# A nanobody against a DUF4142 domain-containing protein

A histidine flanked by methionines stands out on the largely helical site of this target, a DUF4142 domain-containing protein from Sphingobacteriaceae. The binder is a 116-residue nanobody, numbered sequentially along its chain. Nothing here is measured: every structure and outcome is a prediction.

Target: MKKLIILITLISVAVLNNARAQSANTDTATLHFITHASISNLHEIASGKLASQKAARADVKAYGQRMVTDHTKAQTQLMQLAKAKGYQVPSQATTPPVNDPMLSKASGKDFDRMYVHMMAPSHRQAVILFQDYAIKGKDSAVKAFVQQTLPILKQHLAAIMALDAQIKDVAK

Starting nanobody: QLQLVESGGGLVQAGGSLRLSCTASGSAGWMGWFRQGPGKEREFVAVIDWDDGETYYVDSVKGRFTISRDNAKNTLYLQMNSLKSEDTAVYYCAAKDYSGYYFSYWGKGTRVTVSS

The predicted pose of the binder on its target:
Amino acid sequence: MKKLIILITLISVAVLNNARAQSANTDTATLHFITHASISNLHEIASGKLASQKAARADVKAYGQRMVTDHTKAQTQLMQLAKAKGYQVPSQATTPPVNDPMLSKASGKDFDRMYVHMMAPSHRQAVILFQDYAIKGKDSAVKAFVQQTLPILKQHLAAIMALDAQIKDVAK
Amino acid sequence: QLQLVESGGGLVQAGGSLRLSCTASGSAGWMGWFRQGPGKEREFVAVIDWDDGETYYVDSVKGRFTISRDNAKNTLYLQMNSLKSEDTAVYYCAAKDYSGYYFSYWGKGTRVTVSS
Repeated sequence: MKKLIILITLISVAVLNNARAQSANTDTATLHFITHASISNLHEIASGKLASQKAARADVKAYGQRMVTDHTKAQTQLMQLAKAKGYQVPSQATTPPVNDPMLSKASGKDFDRMYVHMMAPSHRQAVILFQDYAIKGKDSAVKAFVQQTLPILKQHLAAIMALDAQIKDVAK
Repeated sequence: QLQLVESGGGLVQAGGSLRLSCTASGSAGWMGWFRQGPGKEREFVAVIDWDDGETYYVDSVKGRFTISRDNAKNTLYLQMNSLKSEDTAVYYCAAKDYSGYYFSYWGKGTRVTVSS
């Protein structure tokens, strides 16, 4: 979904068209990345808050709290970058989501199992999204954000996969 | 656009059974059933991870309801046994969108009425 693009051409002694930071950026591939990364961050924050409050296992609670901390930082950086570069991120992708209805109703060991099962594939997808942009992306500032954030996402994935394995072993 | 069509709703006596079906026009990663009873919010009932078959249920239906899938037919099922009057609701088939976070695809619902 494309946002309304307003191109403002201001020619002054110091600044030309695209340094005219007020113009909407039309790099559709980068906007796609920012949009999906924003959605991912906001959902990880929301689900992480639920886990920090509801998880039965201490290590799942701790993982949830880490998700809130790390994805809030990443989201703040991502939104500052999008604004500075003129990317028009859809409002649906920057609005805090309602809590996942499955997680909202789950409790105890079922919450832990469900949360961990959801977080492993979501982090796999986030790593793929970031790796693809690192290779194919054209915006150097967004690539720098990706390079800074990707190792953190890989740590998140490794941690949740370890939790998933532990929970599956105990569930039987 | 993924399209979901439910069937199998109807009137059933308490203690009875009913099987709901949902035919999908394609595949999704997570699919499940939600319900909305009279004067109540829509609530999660059961979900299945389409890829590995892992299932999750709301506590109130555990042991009574079974979610299952037929990958070849792109069909989702809900077997409802030992039905109670509080199971009376419109049942919706739902699937998550491309992000894996939102249930963005919904059927129109099938009504289940459990009479005492």

That histidine is H117, and the methionines are M102, M114 and M118. Each mutant is built on the best design so far, the reference, and compared with it.

## S104T

Binder S104, late in CDR3, has no lasting contact with the target. The swap appears neutral for predicted binding. Threonine finds no partner either, so serine stays.

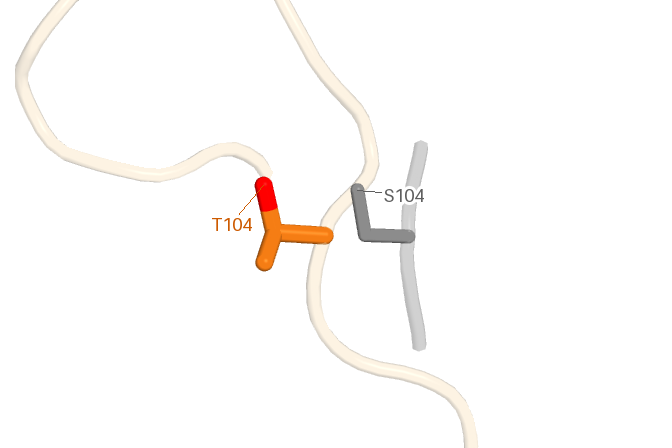
S104T, with the old side chain gray and the new one orange; target residues, blue when drawn, are too distant here. These views use one predicted model apiece and draw its polar contacts as dashes; the text counts only contacts that most of the models share.

## Y56W

Binder Y56, just past CDR2, lies against target R113, M114 and H117. With tryptophan, the modelled interface is far more stable, and this mutant becomes the reference. W56 keeps those partners and adds target D110, probably because the larger indole covers more of the helix.

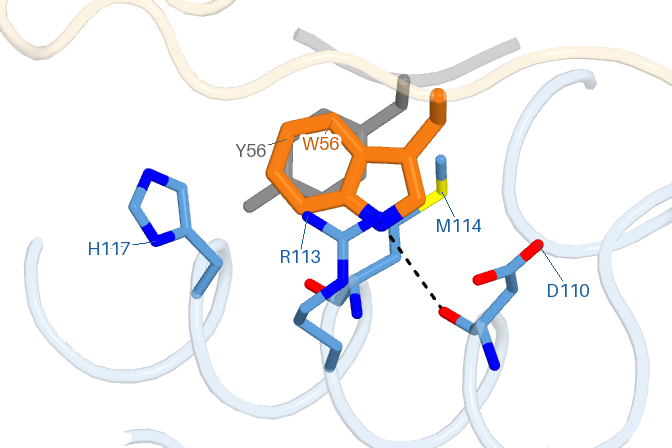
Y56W beside target D110, R113, M114 and H117.

## V47W

V47, in the binder's framework, touches target M102. The mutant shows a large loss of predicted affinity. No reliable binding pose emerges; I suspect an indole cannot fit where valine sits.

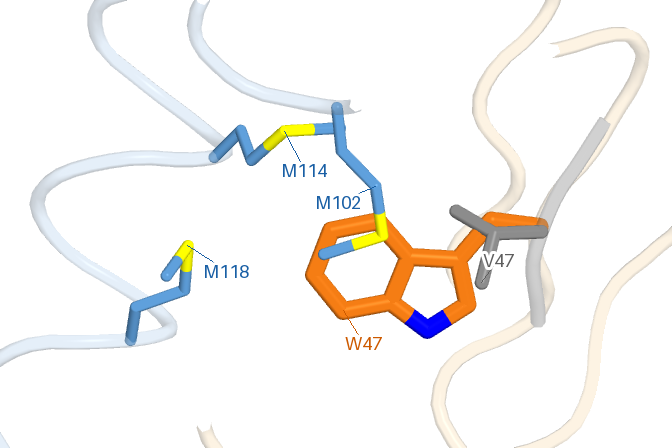
V47W overlaid on the reference pose, with target M102, M114 and M118.

## W56M

Binder W56 spans target D110, R113, M114 and H117. The computed outcome for methionine is a heavy loss. The binder cannot be placed with confidence, and a flexible chain is presumably a poor substitute for a broad, rigid ring.

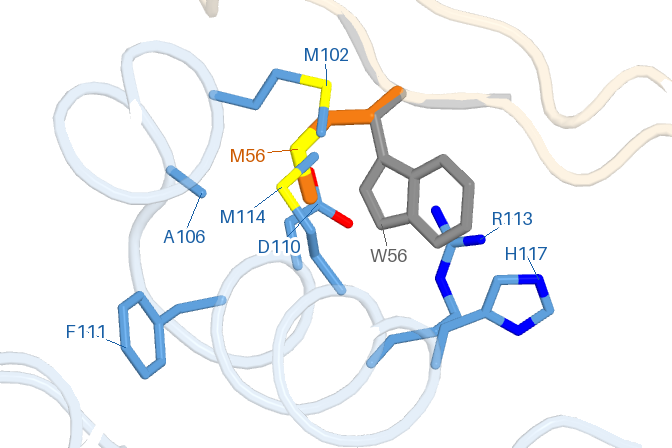
W56M on the reference pose, amid target residues including D110, R113, M114 and H117.

## W56Q

This swap puts an amide where the binder's indole meets that same helix. In a word, the prediction is worse, and by a long way. The pose is uncertain, but glutamine likely offers too little nonpolar surface to cover target M114.

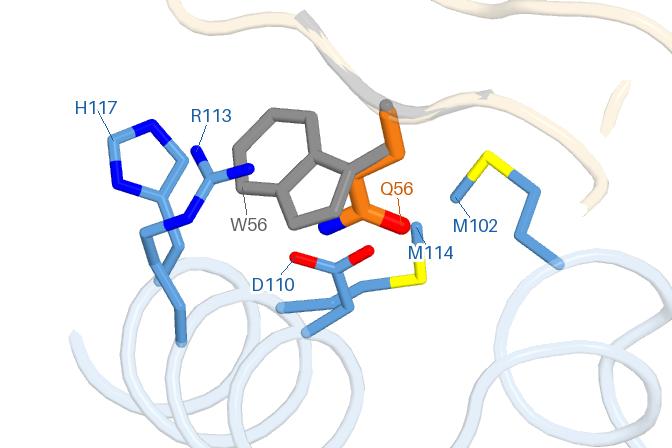
W56Q on the reference pose, with target M102, D110, R113, M114 and H117.

## D49N

Binder D49, in CDR2, rests against target H117 and hydrogen-bonds to it. With asparagine, predicted binding comes out stronger, so the reference now carries Y56W and D49N.

N49 still touches H117 but loses the hydrogen bond. Binder E54 also leaves H117, and binder D59 no longer sits close to target D110. Less repulsion between acidic groups may help, though the contacts at position 49 do not explain the gain.

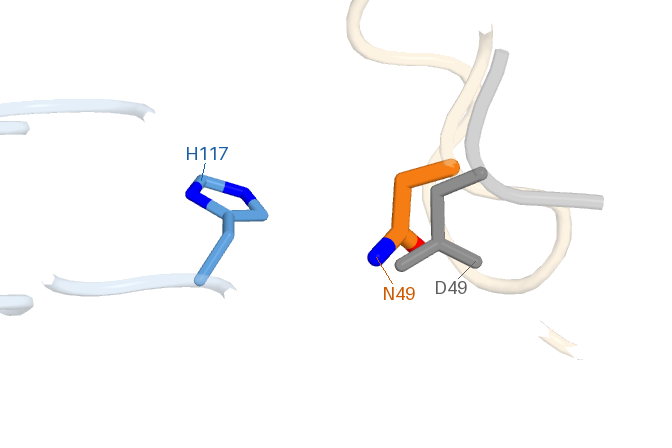
D49N next to target H117.

## E54W

Binder E54, also in CDR2, forms a salt bridge with target R113. Tryptophan appears to compromise predicted binding. The ring lies against target R113, M114 and H117, and some contacts form elsewhere, but the salt bridge goes, as do hydrogen bonds from binder T55 to R113 and from binder W56 to the target's D110 backbone. The added packing apparently cannot repay those polar links.

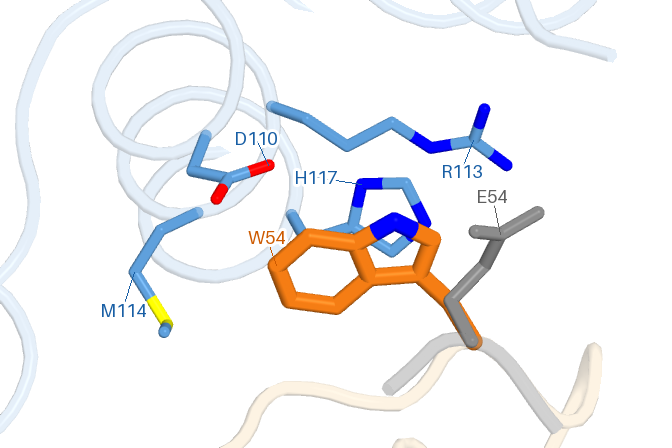
E54W with target D110, R113, M114 and H117.

## W30F

Binder W30, at the end of CDR1, sits against target M102 and H117. After the swap, the modelled interface is much less stable. Phenylalanine keeps both partners and even adds target M118, so local contacts do not account for it. Binder W56 and Y98 lose hydrogen bonds, which may mean the smaller ring changes how the nanobody sits.

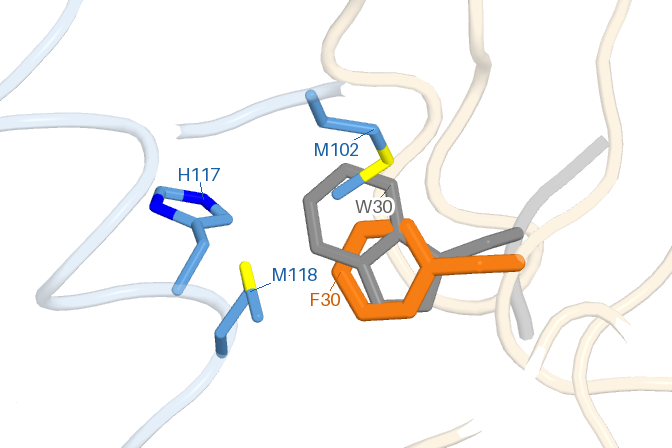
W30F among target M102, H117 and M118.

## W56Y

In this reference, binder W56 both covers its helical patch and hydrogen-bonds to the backbone of target D110. Returning to tyrosine brings a large drop in predicted affinity. Y56 gains a hydrogen bond to target H117 but loses D110 entirely, while binder D59 again approaches that acid. The indole's hold on D110 looks important.

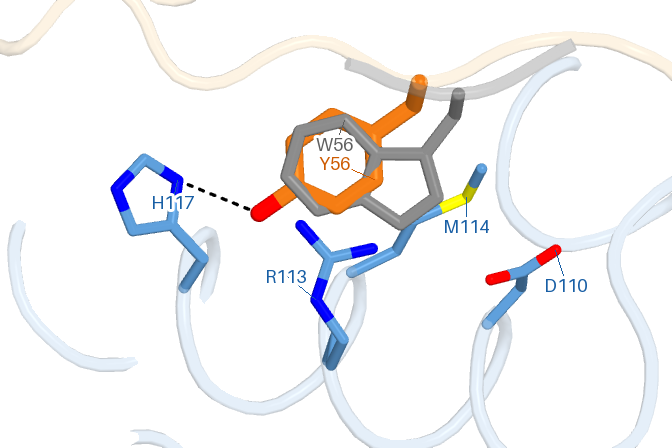
W56Y alongside target D110, R113, M114 and H117.

## W30Q

Glutamine replaces the binder ring that touches target M102 and H117. The computed result is a major loss, with no dependable pose. Since phenylalanine also fares badly, this spot probably needs the indole's particular size and shape.

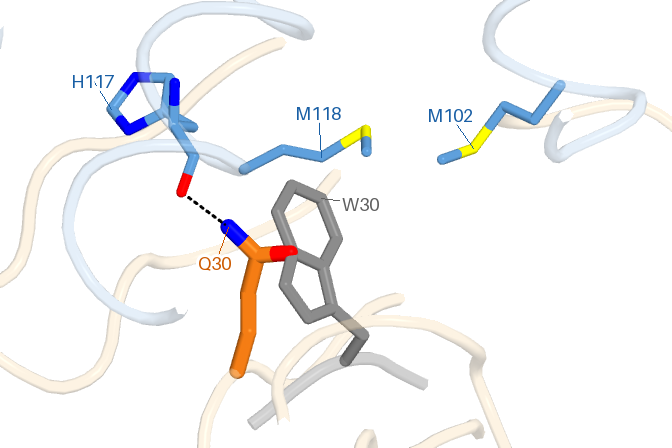
W30Q with target M102, H117 and M118.

## G29T

Binder G29, in CDR1, makes no persistent target contact. I would call the predicted effect neutral. Threonine does not engage the target either, and the reference keeps glycine.

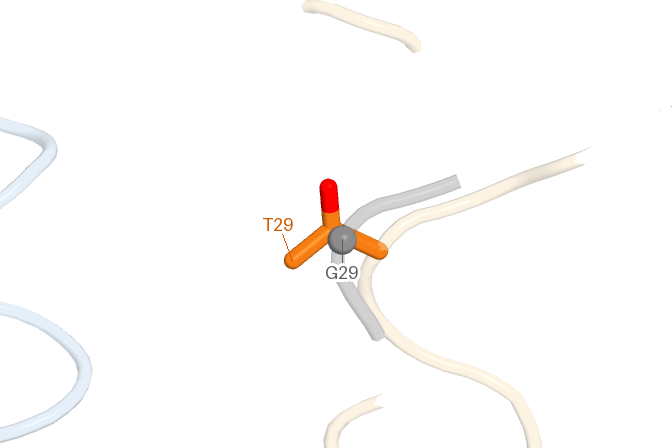
G29T, with no target residue near enough to draw.

## Y101P

Binder Y101, in CDR3, lies against target I39, S40, H43 and S122 and hydrogen-bonds to S40. With proline, computed binding comes out far weaker. No trustworthy pose is found; proline removes the aromatic ring and may also distort the loop.

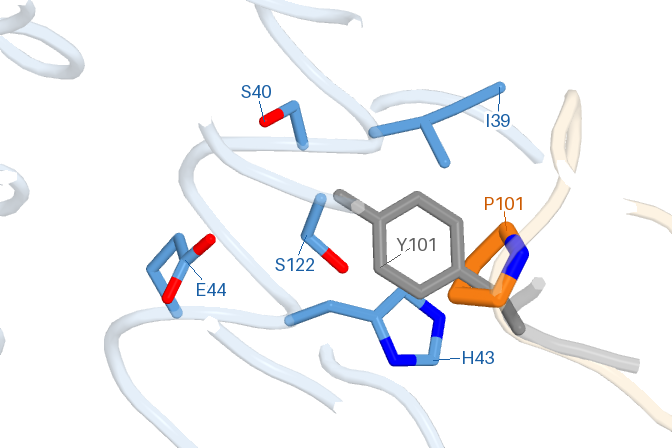
Y101P near target I39, S40, H43, E44 and S122.

## Y98R

Binder Y98, in CDR3, makes a backbone hydrogen bond with target Q125. Arginine is predicted to compromise binding severely. It only grazes target P121, while binder K96 and F103 lose their packing against target M102 and P101, respectively. Losing a backbone bond through a side-chain swap suggests that the loop shifts.

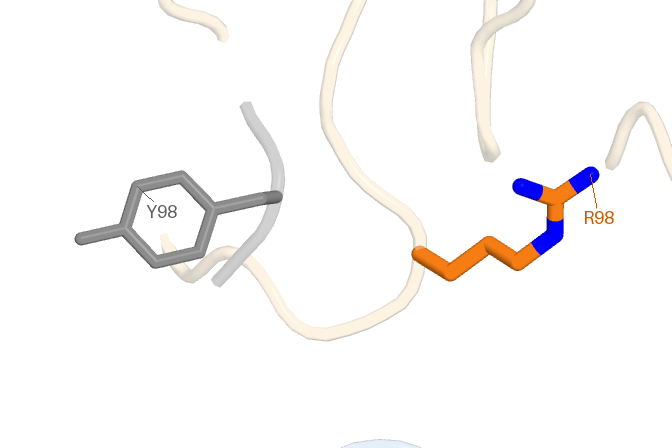
Y98R, with the reference binder laid onto the mutant's pose and no target residue close enough to draw.

## K96L

Binder K96, early in CDR3, forms a salt bridge with target D100 and leans on M102. With leucine, the interface is expected to be far less stable. The pose is unresolved, but leucine cannot pair with an acid, so the missing charge is a likely cause.

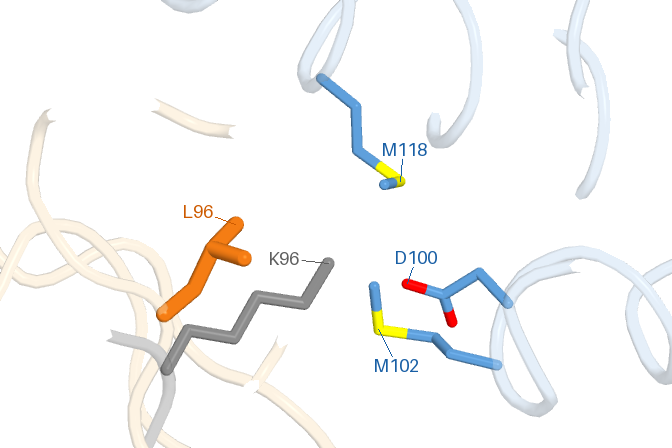
K96L beside target D100, M102 and M118.

## F103K

Binder F103, in CDR3, covers target P101 and M102. The lysine mutant shows a steep fall in predicted affinity. It has no convincing pose, plausibly because a charged group now faces a nonpolar patch.

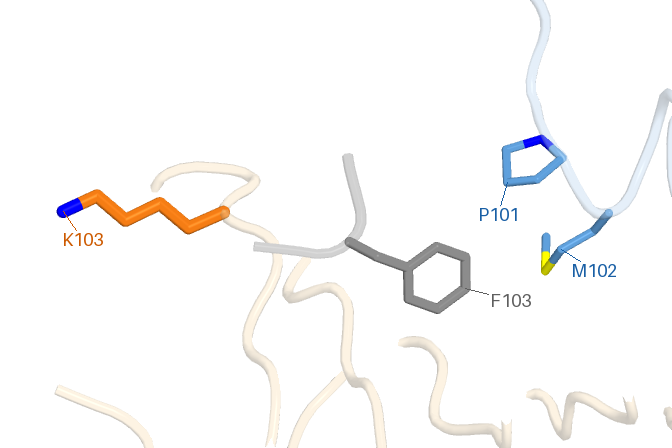
F103K overlaid on the reference pose, with target P101 and M102.

## D52H

Binder D52, in CDR2, hydrogen-bonds to target H117. The computed outcome for histidine is a large loss. With no reliable pose to inspect, I can only guess that the bulkier, mostly neutral ring cannot reproduce the carboxylate's bond.

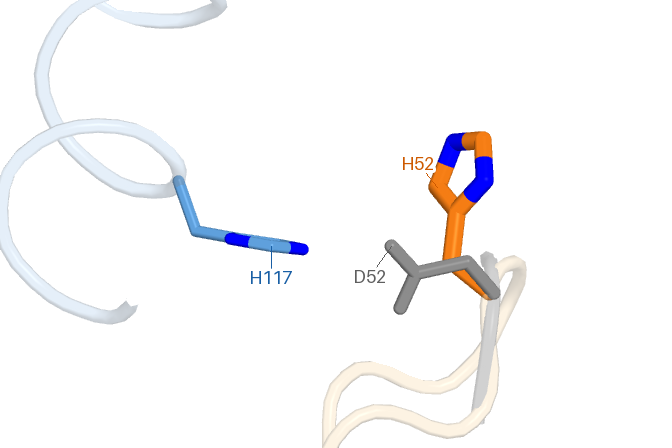
D52H on the reference pose, next to target H117.

## Y101R

Arginine replaces the binder tyrosine that links target I39, S40 and H43 with S122. Put briefly, the prediction is much worse. R101 touches only S40 and H43, and binder F34, F44 and K96 lose packing, although binder D52 gains a salt bridge to target K168. As with proline, the missing aromatic ring seems costly.

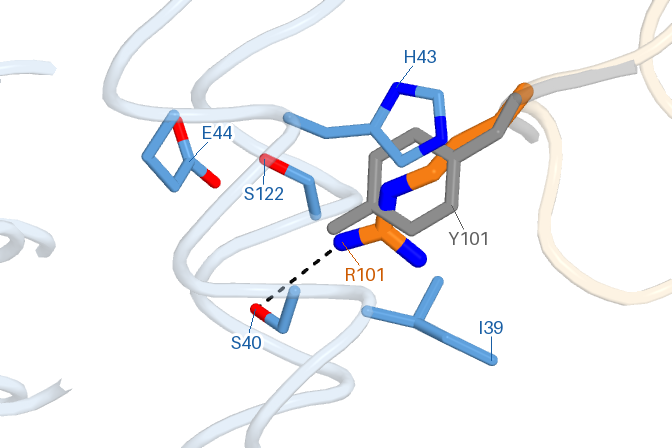
Y101R with target I39, S40, H43, E44 and S122.

## W56F

Phenylalanine replaces the binder indole that extends from target D110 to H117. Predicted binding comes out weaker than for the reference. F56 retains target R113, M114 and H117 but neither touches D110 nor bonds to its backbone. That again suggests a need for the indole's reach, though the contacts do not clearly explain why tyrosine costs more.

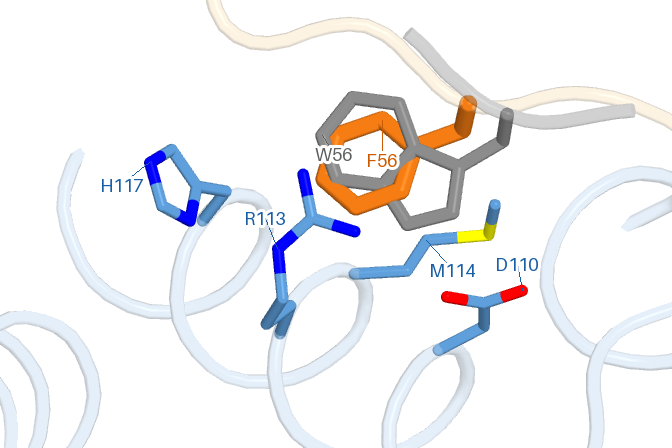
W56F against target D110, R113, M114 and H117.

## The nanobody with D49N and Y56W

The best design overall carries D49N and Y56W. It is predicted to bind far better than the start, with moderate confidence in the modelled interface.

Final nanobody: QLQLVESGGGLVQAGGSLRLSCTASGSAGWMGWFRQGPGKEREFVAVINWDDGETWYVDSVKGRFTISRDNAKNTLYLQMNSLKSEDTAVYYCAAKDYSGYYFSYWGKGTRVTVSS

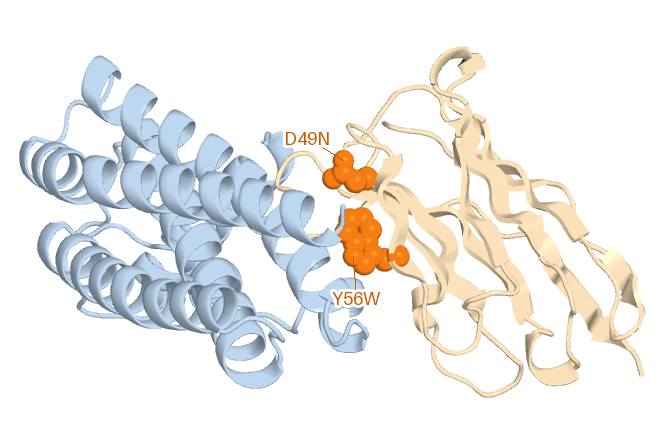
The whole complex, with the target pale blue, the binder pale orange, and the D49N and Y56W side chains as orange spheres.

## What this target wants

The predictions favor broad aromatic side chains around target H117 and its methionines. Tryptophan beats every alternative tried at binder positions 30 and 56, and at 56 it also reaches the target's D110 backbone. In CDR3 they favor Y101 against target I39, S40 and H43, F103 over target P101 and M102, and tyrosine at 98.

They also favor keeping specific polar pairs: binder D52 with target H117, E54 with target R113, and K96 with target D100. At binder position 49, a neutral amide does better than the acid.

The modelled results argue against a bulky ring at binder position 47, smaller or charged replacements for the interface aromatics, and trading salt bridges for hydrophobic side chains. Threonine at binder 29 or 104, clear of the target, makes little predicted difference.